Shaping a nanobody against a PepSY-like protein

Our target is a putative beta-lactamase-inhibitor-like, PepSY-like domain-containing protein from Bacteroidota: MTVIIANALCMGLFAQEKEGKSITPPDNVRAAFKKTFTGVSKVKWEKEGNDYEVNFVQQKKEMSAVFDSKGTWKETEEEIAVASLPAAAASYVKSHYNSTKIKEVAKITKAGGVVNYEAEVNKTDVIFDAQGNFIKEEKDSD

Our binder starts as this nanobody: DVQLVESGGGLVQPGGSLRLSCAASESISDIDYMAWYRQGPGEQRELVAVIKGDGSATYADSVKGRFTISRDNAKNMVYLLMSNLRPEDTAVYYCNRLFQGPWGQGTQVTVSS

Predicted complex (target, then binder):
Amino acid sequence: MTVIIANALCMGLFAQEKEGKSITPPDNVRAAFKKTFTGVSKVKWEKEGNDYEVNFVQQKKEMSAVFDSKGTWKETEEEIAVASLPAAAASYVKSHYNSTKIKEVAKITKAGGVVNYEAEVNKTDVIFDAQGNFIKEEKDSD
Amino acid sequence: DVQLVESGGGLVQPGGSLRLSCAASESISDIDYMAWYRQGPGEQRELVAVIKGDGSATYADSVKGRFTISRDNAKNMVYLLMSNLRPEDTAVYYCNRLFQGPWGQGTQVTVSS
């Protein structure tokens, strides 16, 4: 089972209304972020276990990334068009959620090459692998 | 505003090899992560390989063991050596900083018998 990193701290892309505590990251982590992502705005840092999560906007897309304490990039989550969700995943939502109303979609790319997709349906985050196969669902705690 | 020009694509038979090149308009020595992406017909652009300034690299599972990313900071070049190519590797390949735009024209790789 693939662990869903985007929502590990109850701070998934689609749970943005639930604000975590803003922090100041170590200088090396902030520097690594600046070297990795340019043209960013609305930067907010949060602690994620022993790692650091940064939420930001790049080219008008909601983004997040995770860096470890050494400044090594671990993953990026990016908002994508609903139409870009893999067809198998879209079909799964239609048949299992009694609705085709997908609110938002994100693509999660991990440093190890793993890609997941996350679709928000009725306050539920539904997680798929790169081929659109269902992995799990996580309900919004609100 | 780094401009990146991809080259080295072409038509190749299954099992063949190609070496893609990426020439940067500015120094890449201070850029921590450089990457190759690809976009197949009707597909999303996907990350293929990432290389850090220290030479360490990671790969998508679909290309692991067949592709090798490298960088030459002195020449402002990034390379992708592709071996044992398969039809599903057919795509436009792009070089860029990790998760950055803008994108170049890319270089077409077509694997077809």

The site centers on the target's Trp73, between a stretch running from Lys35 to Thr38 and a strand and loop running from Lys107 to Gly113. The nanobody initially rests Tyr33, Leu98 and Phe99 against that tryptophan, while its Gln100 hydrogen-bonds to the target's Thr36, Thr38 and Gln58. Numbering is sequential along each chain and follows no antibody scheme. All the structures and binding outcomes here are computed, not measured.

We begin with K52Q/R97K, which scores below the starting design. The binder's Lys52 and Arg97 only graze the target, at Thr72 and Thr38 respectively, yet the mutant cannot be placed reliably. Such light contacts do not explain the loss, and we keep the original residues.

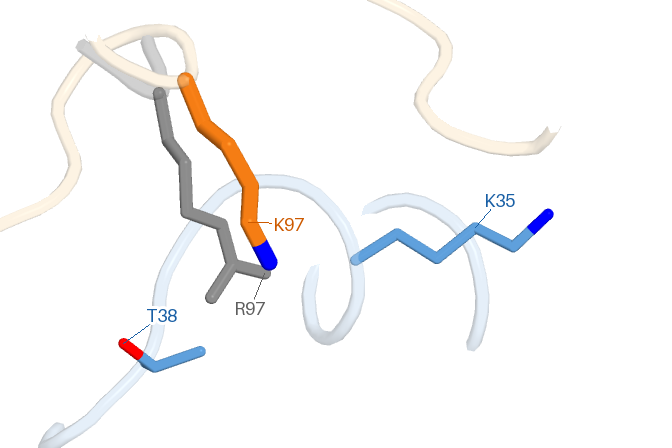
R97K is shown with the old side chain in gray, the new one in orange, and the target's Lys35 and Thr38 in blue. These views use one predicted model apiece and draw its polar contacts as dashes; the text goes by what most predictions agree on, which may be fewer bonds.

Next comes Y33V/V50L/F99Q, a large predicted loss. Tyr33 lies against the target's Thr36 and Trp73 and bonds to the tryptophan's backbone, Val50 just reaches Trp73, and Phe99 nestles among Phe37, Trp73, Thr76 and Thr109. After the mutations, no convincing complex forms in the model. Removing two aromatic rings at once may cost too much buried surface in this setting, and the starting sequence remains our working design.

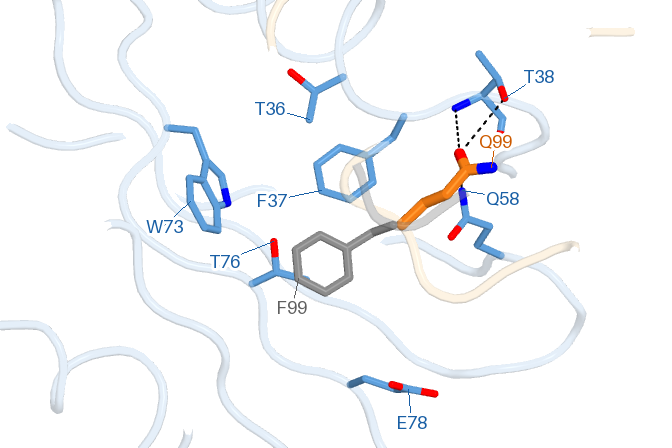
F99Q appears among target residues including Phe37, Trp73, Thr76 and Glu78.

With V50L/T58G, the design scores far above the start. Both positions are in CDR2. The longer leucine now presses on the target's Trp73, which valine hardly reached. Gly58 gives up threonine's hydrogen bond to the backbone of target Ala111 and sits lightly beside the loop from Ala111 to Gly113. Its neighbor Tyr59 gains a main-chain hydrogen bond with target Gly112, and the binder's Leu47 shifts from Thr109 to Gly113, although the bonds from Tyr33 to Trp73 and from binder Arg45 to Lys107 disappear.

Plausibly, leucine fills a hydrophobic gap while glycine lets the two backbones approach, but we cannot divide the credit. Both mutations enter the working design.

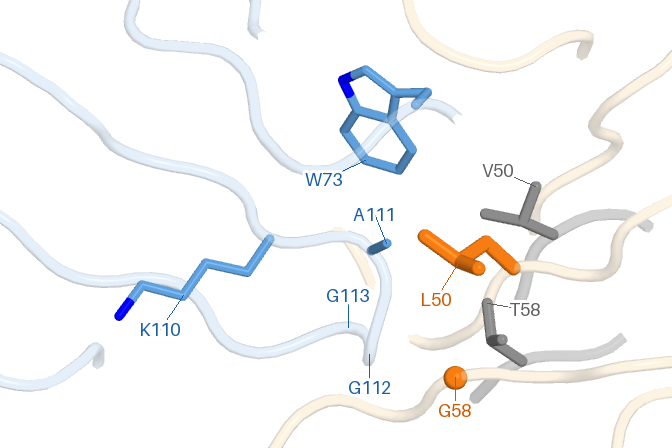
V50L and T58G are shown with the target's Trp73 and Lys110 through Gly113.

On that background, D32N/Y33V/F99Q gives a predicted gain. In CDR1, Asp32 has no lasting contact, whereas Asn32 settles against the target's Lys35 and Thr36, bonding backbone to backbone with the first and also hydrogen-bonding to the second. Val33 keeps little of tyrosine's contact with Trp73. In CDR3, Gln99 trades most of phenylalanine's packing for hydrogen bonds to target Glu78 and Thr109, while staying against Thr76. Framework Gln44 also picks up a bond to the backbone of target Ser84.

We carry all three forward. Notice that Y33V and F99Q were part of a large loss earlier. That design lacked only Asn32 and Gly58, which suggests that giving up the rings is affordable when the interface has support elsewhere.

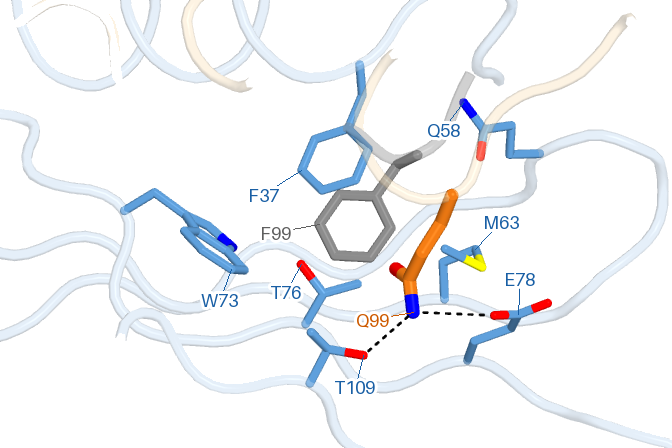
F99Q is seen with target residues including Trp73, Thr76, Glu78 and Thr109.

L50S/Y59F/L98F lands far below the working design, with no dependable binding mode, and is dropped. Leu50 and Leu98 both cover the target's Trp73, and Leu98 also meets Phe37. Serine probably supplies too little hydrophobic surface, and phenylalanine may fit poorly. Tyr59 bonds to target Gly112 through its backbone, which phenylalanine could in principle do too.

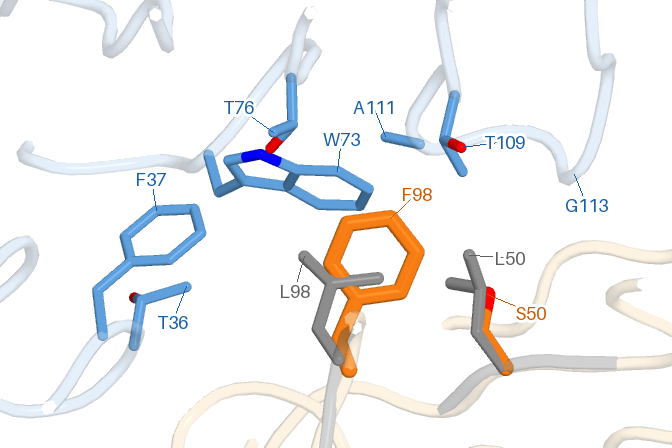
L98F and L50S, laid onto the earlier design's pose, appear near the target's Phe37, Trp73 and Ala111.

Now take D30N/N32I/Q99F, which brings a large predicted loss. Position 30 brushes the target's Lys35 either way. Ile32 leans on target Ala32 and Lys35 but loses asparagine's hydrogen bonds. Phe99 recovers its old contacts with Phe37, Trp73 and Thr109, at the cost of the bonds to Glu78 and Thr109. Taken together, positions 32 and 99 seem better served by polar partners than by extra hydrophobic packing, so the amides stay.

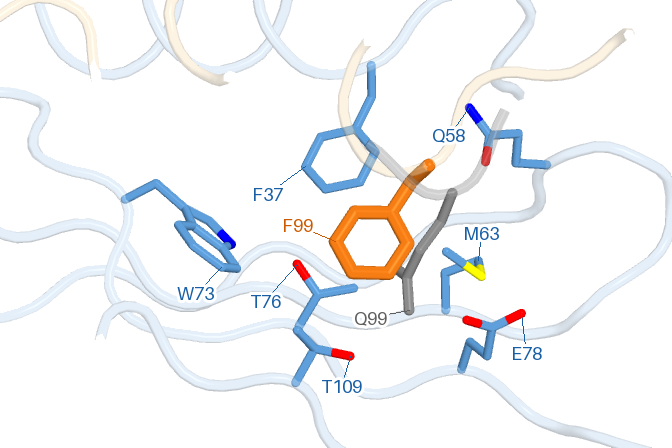
Q99F is drawn with target residues including Phe37, Trp73, Glu78 and Thr109.

The pair L50T/K52R scores far below the working design, and its position on the target is uncertain. Threonine is shorter and more polar than Leu50, so it may fail to cover target Trp73. Lys52 only skims Thr72, Trp73 and Ala111 on the target, and arginine's larger head could be awkward there. Neither mutation is kept.

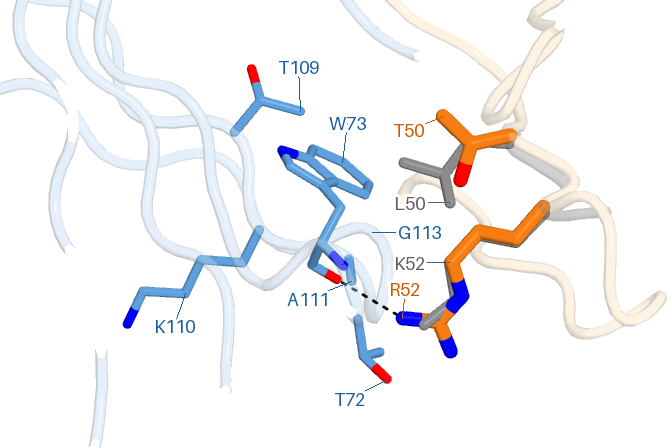
L50T and K52R are shown beside the target's Thr72, Trp73 and Ala111.

For L50Y/Y59D/G101N, the result is a steep predicted loss, and we set it aside. The mutations replace the leucine on target Trp73, the tyrosine whose backbone meets Gly112, and a CDR3 glycine that grazes target Gln59. Tyrosine may be too bulky at 50, but without a trustworthy structure any of the three could be responsible.

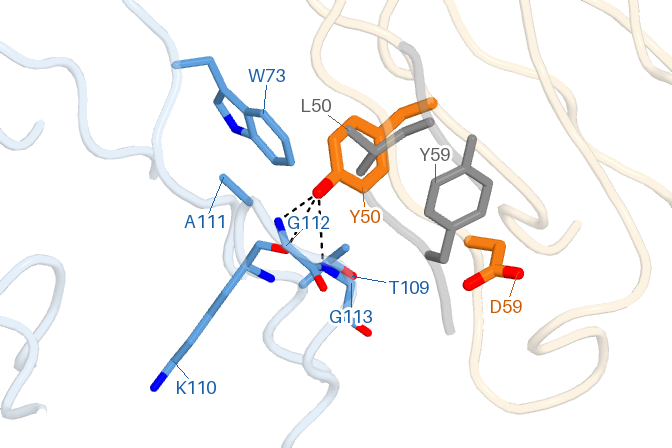
L50Y and Y59D appear with the target's Trp73 and Thr109 through Gly113.

Y59L/L98V/Q100V scores below the working design. Leu59 keeps the main-chain bond to target Gly112, so that bond does not require tyrosine. Val98 still meets Trp73 but no longer covers Phe37. Val100 loses glutamine's bonds to target Thr36 and Thr38, instead lying against Gln58, Gln59, Lys61, Met63 and Glu78 and bonding to Gln58 through its backbone. The binder's Gln99 leaves Thr76 and Thr109 for Thr38 and Gln58, and Leu50 adds contact with Ala111. The new contacts apparently do not repay those lost, and the working design stands.

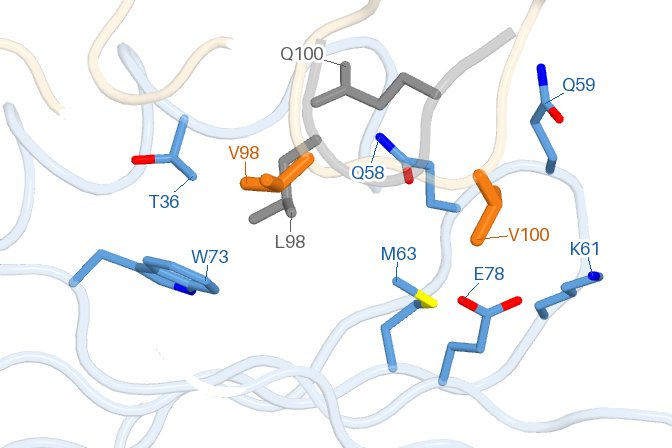
Q100V and L98V are drawn with target residues including Gln58, Met63, Trp73 and Glu78.

A large predicted loss follows from R97H/L98S/Q100S, all in CDR3. Arg97 is only in glancing contact with the target's Lys35 and Thr38, but Leu98 covers Phe37 and Trp73, and Gln100 bonds to Thr36 and Thr38. Serine is probably too small for either job. The mutant finds no clear placement and is discarded.

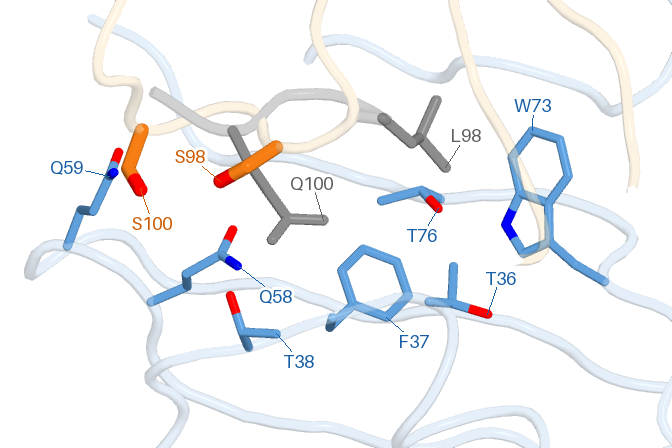
L98S and Q100S, overlaid on the earlier design's pose, are shown with the target's Thr36, Phe37, Thr38 and Trp73.

N32E/L98Y/Q100A also falls far below the working design, again without a reliable complex, and is not kept. Glutamate puts extra length and a charge where Asn32 fits against target Lys35 and Thr36. Tyrosine may crowd Leu98's place by Phe37 and Trp73, and alanine cannot make Gln100's side-chain hydrogen bonds. Each is a plausible cause.

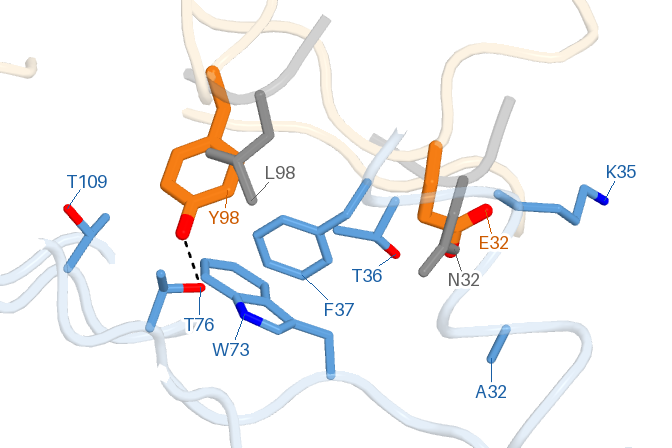
L98Y and N32E are seen near the target's Lys35, Thr36, Phe37 and Trp73.

Then I31F/K52N/G55D scores above the working design. Where Lys52 merely skims the surface, Asn52 rests on the target's Trp73 and hydrogen-bonds to its backbone, a job well suited to a short amide. Phe31, like isoleucine, only brushes target Lys35, and position 55 makes no persistent contact before or after. Elsewhere, Leu50 gains contact with target Ala111, Gln99 exchanges Thr76 and Thr109 for a bond to Lys107, and Gln44 lets go of Ser84. Asn52 is the likeliest contributor, though it is not tested alone. All three join the working design.

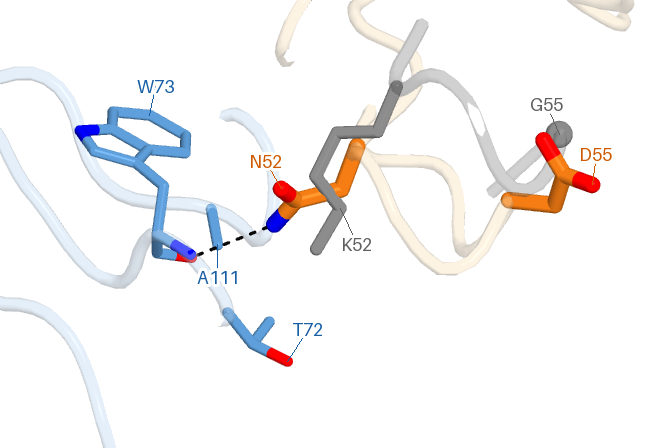
K52N and G55D are shown with the target's Thr72, Trp73 and Ala111.

From there, F31I/N32W/G58E produces a large predicted loss and no settled complex, so we leave it behind. Position 31 simply returns to isoleucine. Tryptophan, however, is unlikely to reproduce Asn32's compact fit and hydrogen bond at target Thr36, and glutamate adds a charged side chain where Gly58 lies beside the target's Ala111 to Gly113 loop.

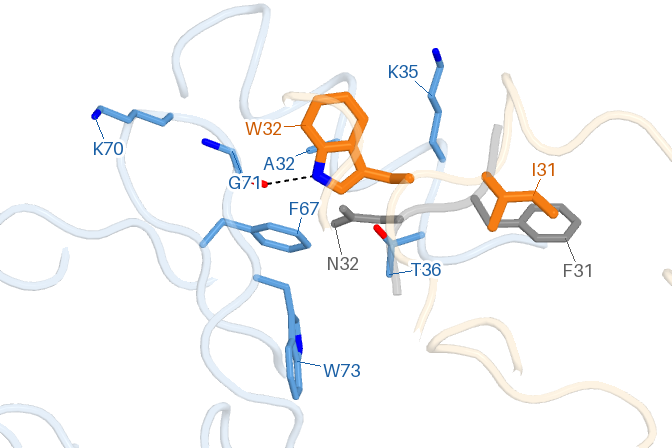
N32W and F31I appear with target residues including Ala32, Lys35, Thr36 and Trp73.

D30E/G58Q scores far below the working design and cannot be positioned with confidence. The first mutation is conservative, at a residue that scarcely reaches target Lys35. Suspicion therefore falls on Gln58 of the binder, which may hold the target's loop away from CDR2. We keep neither.

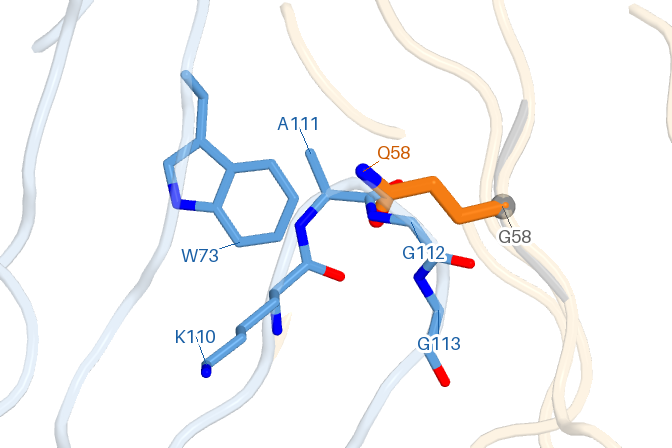
G58Q, laid onto the earlier design's pose, is shown with the target's Trp73 and Lys110 through Gly113.

At the same positions, D30Y/G58Y gives a large predicted loss, with the binding mode again unresolved, and is also dropped. Rings replace an aspartate that grazes target Lys35 and the glycine beside Ala111 to Gly113. Crowding at 58 would fit the glutamate, glutamine and tyrosine results alike, although each comes with other mutations.

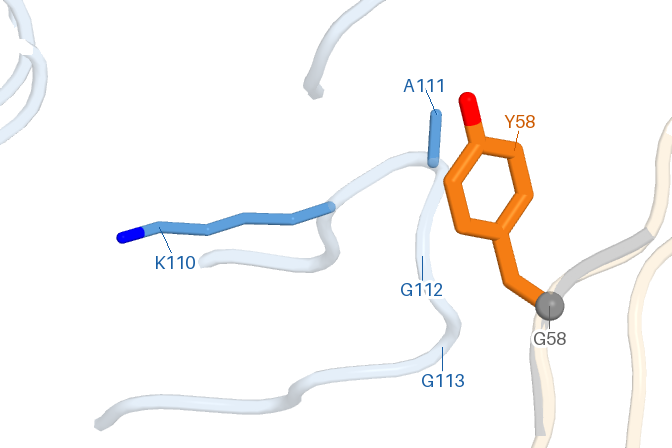
G58Y is drawn beside the target's Lys110, Ala111, Gly112 and Gly113.

The best design overall thus carries I31F/D32N/Y33V/V50L/K52N/G55D/T58G/F99Q. It scores far above the start, and its interface is predicted with confidence.

Here is its sequence: DVQLVESGGGLVQPGGSLRLSCAASESISDFNVMAWYRQGPGEQRELVALINGDDSAGYADSVKGRFTISRDNAKNMVYLLMSNLRPEDTAVYYCNRLQQGPWGQGTQVTVSS

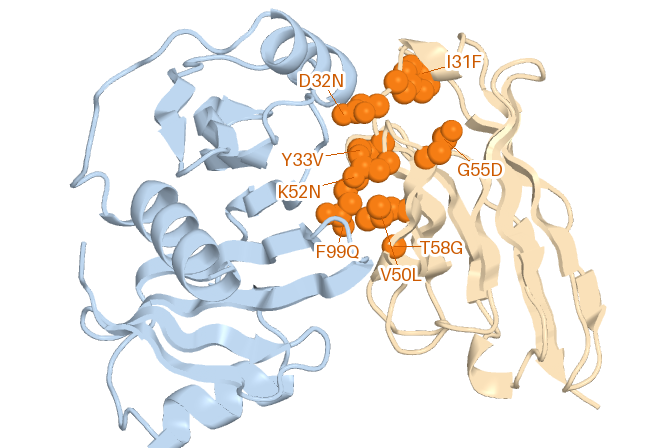
The whole final complex shows the target in pale blue and the binder in pale orange, with side chains that differ from the start as orange spheres.

So what does this target want from a binder? The predictions favor aliphatic side chains around its Trp73, supplied by Leu50, Leu98 and Val33, with Asn52 bonding to the tryptophan's backbone. Around that center they favor amides: Asn32 for the target's Thr36, Gln99 for Glu78 and Lys107, and Gln100 for Gln58 and the backbone of Thr36 and Thr38. The binder's Arg97 adds a bond to the backbone of Lys35. At the target's loop they favor glycine at binder position 58, with the backbone of Tyr59 meeting Gly112 and Leu47 resting on Gly113 and Val115.

Since the mutations come in groups, the warnings are inferences. The predictions argue against small polar residues or aromatic rings at 50 and 98, large side chains at 58, and trading the amides at 32, 99 and 100 for hydrophobic contact.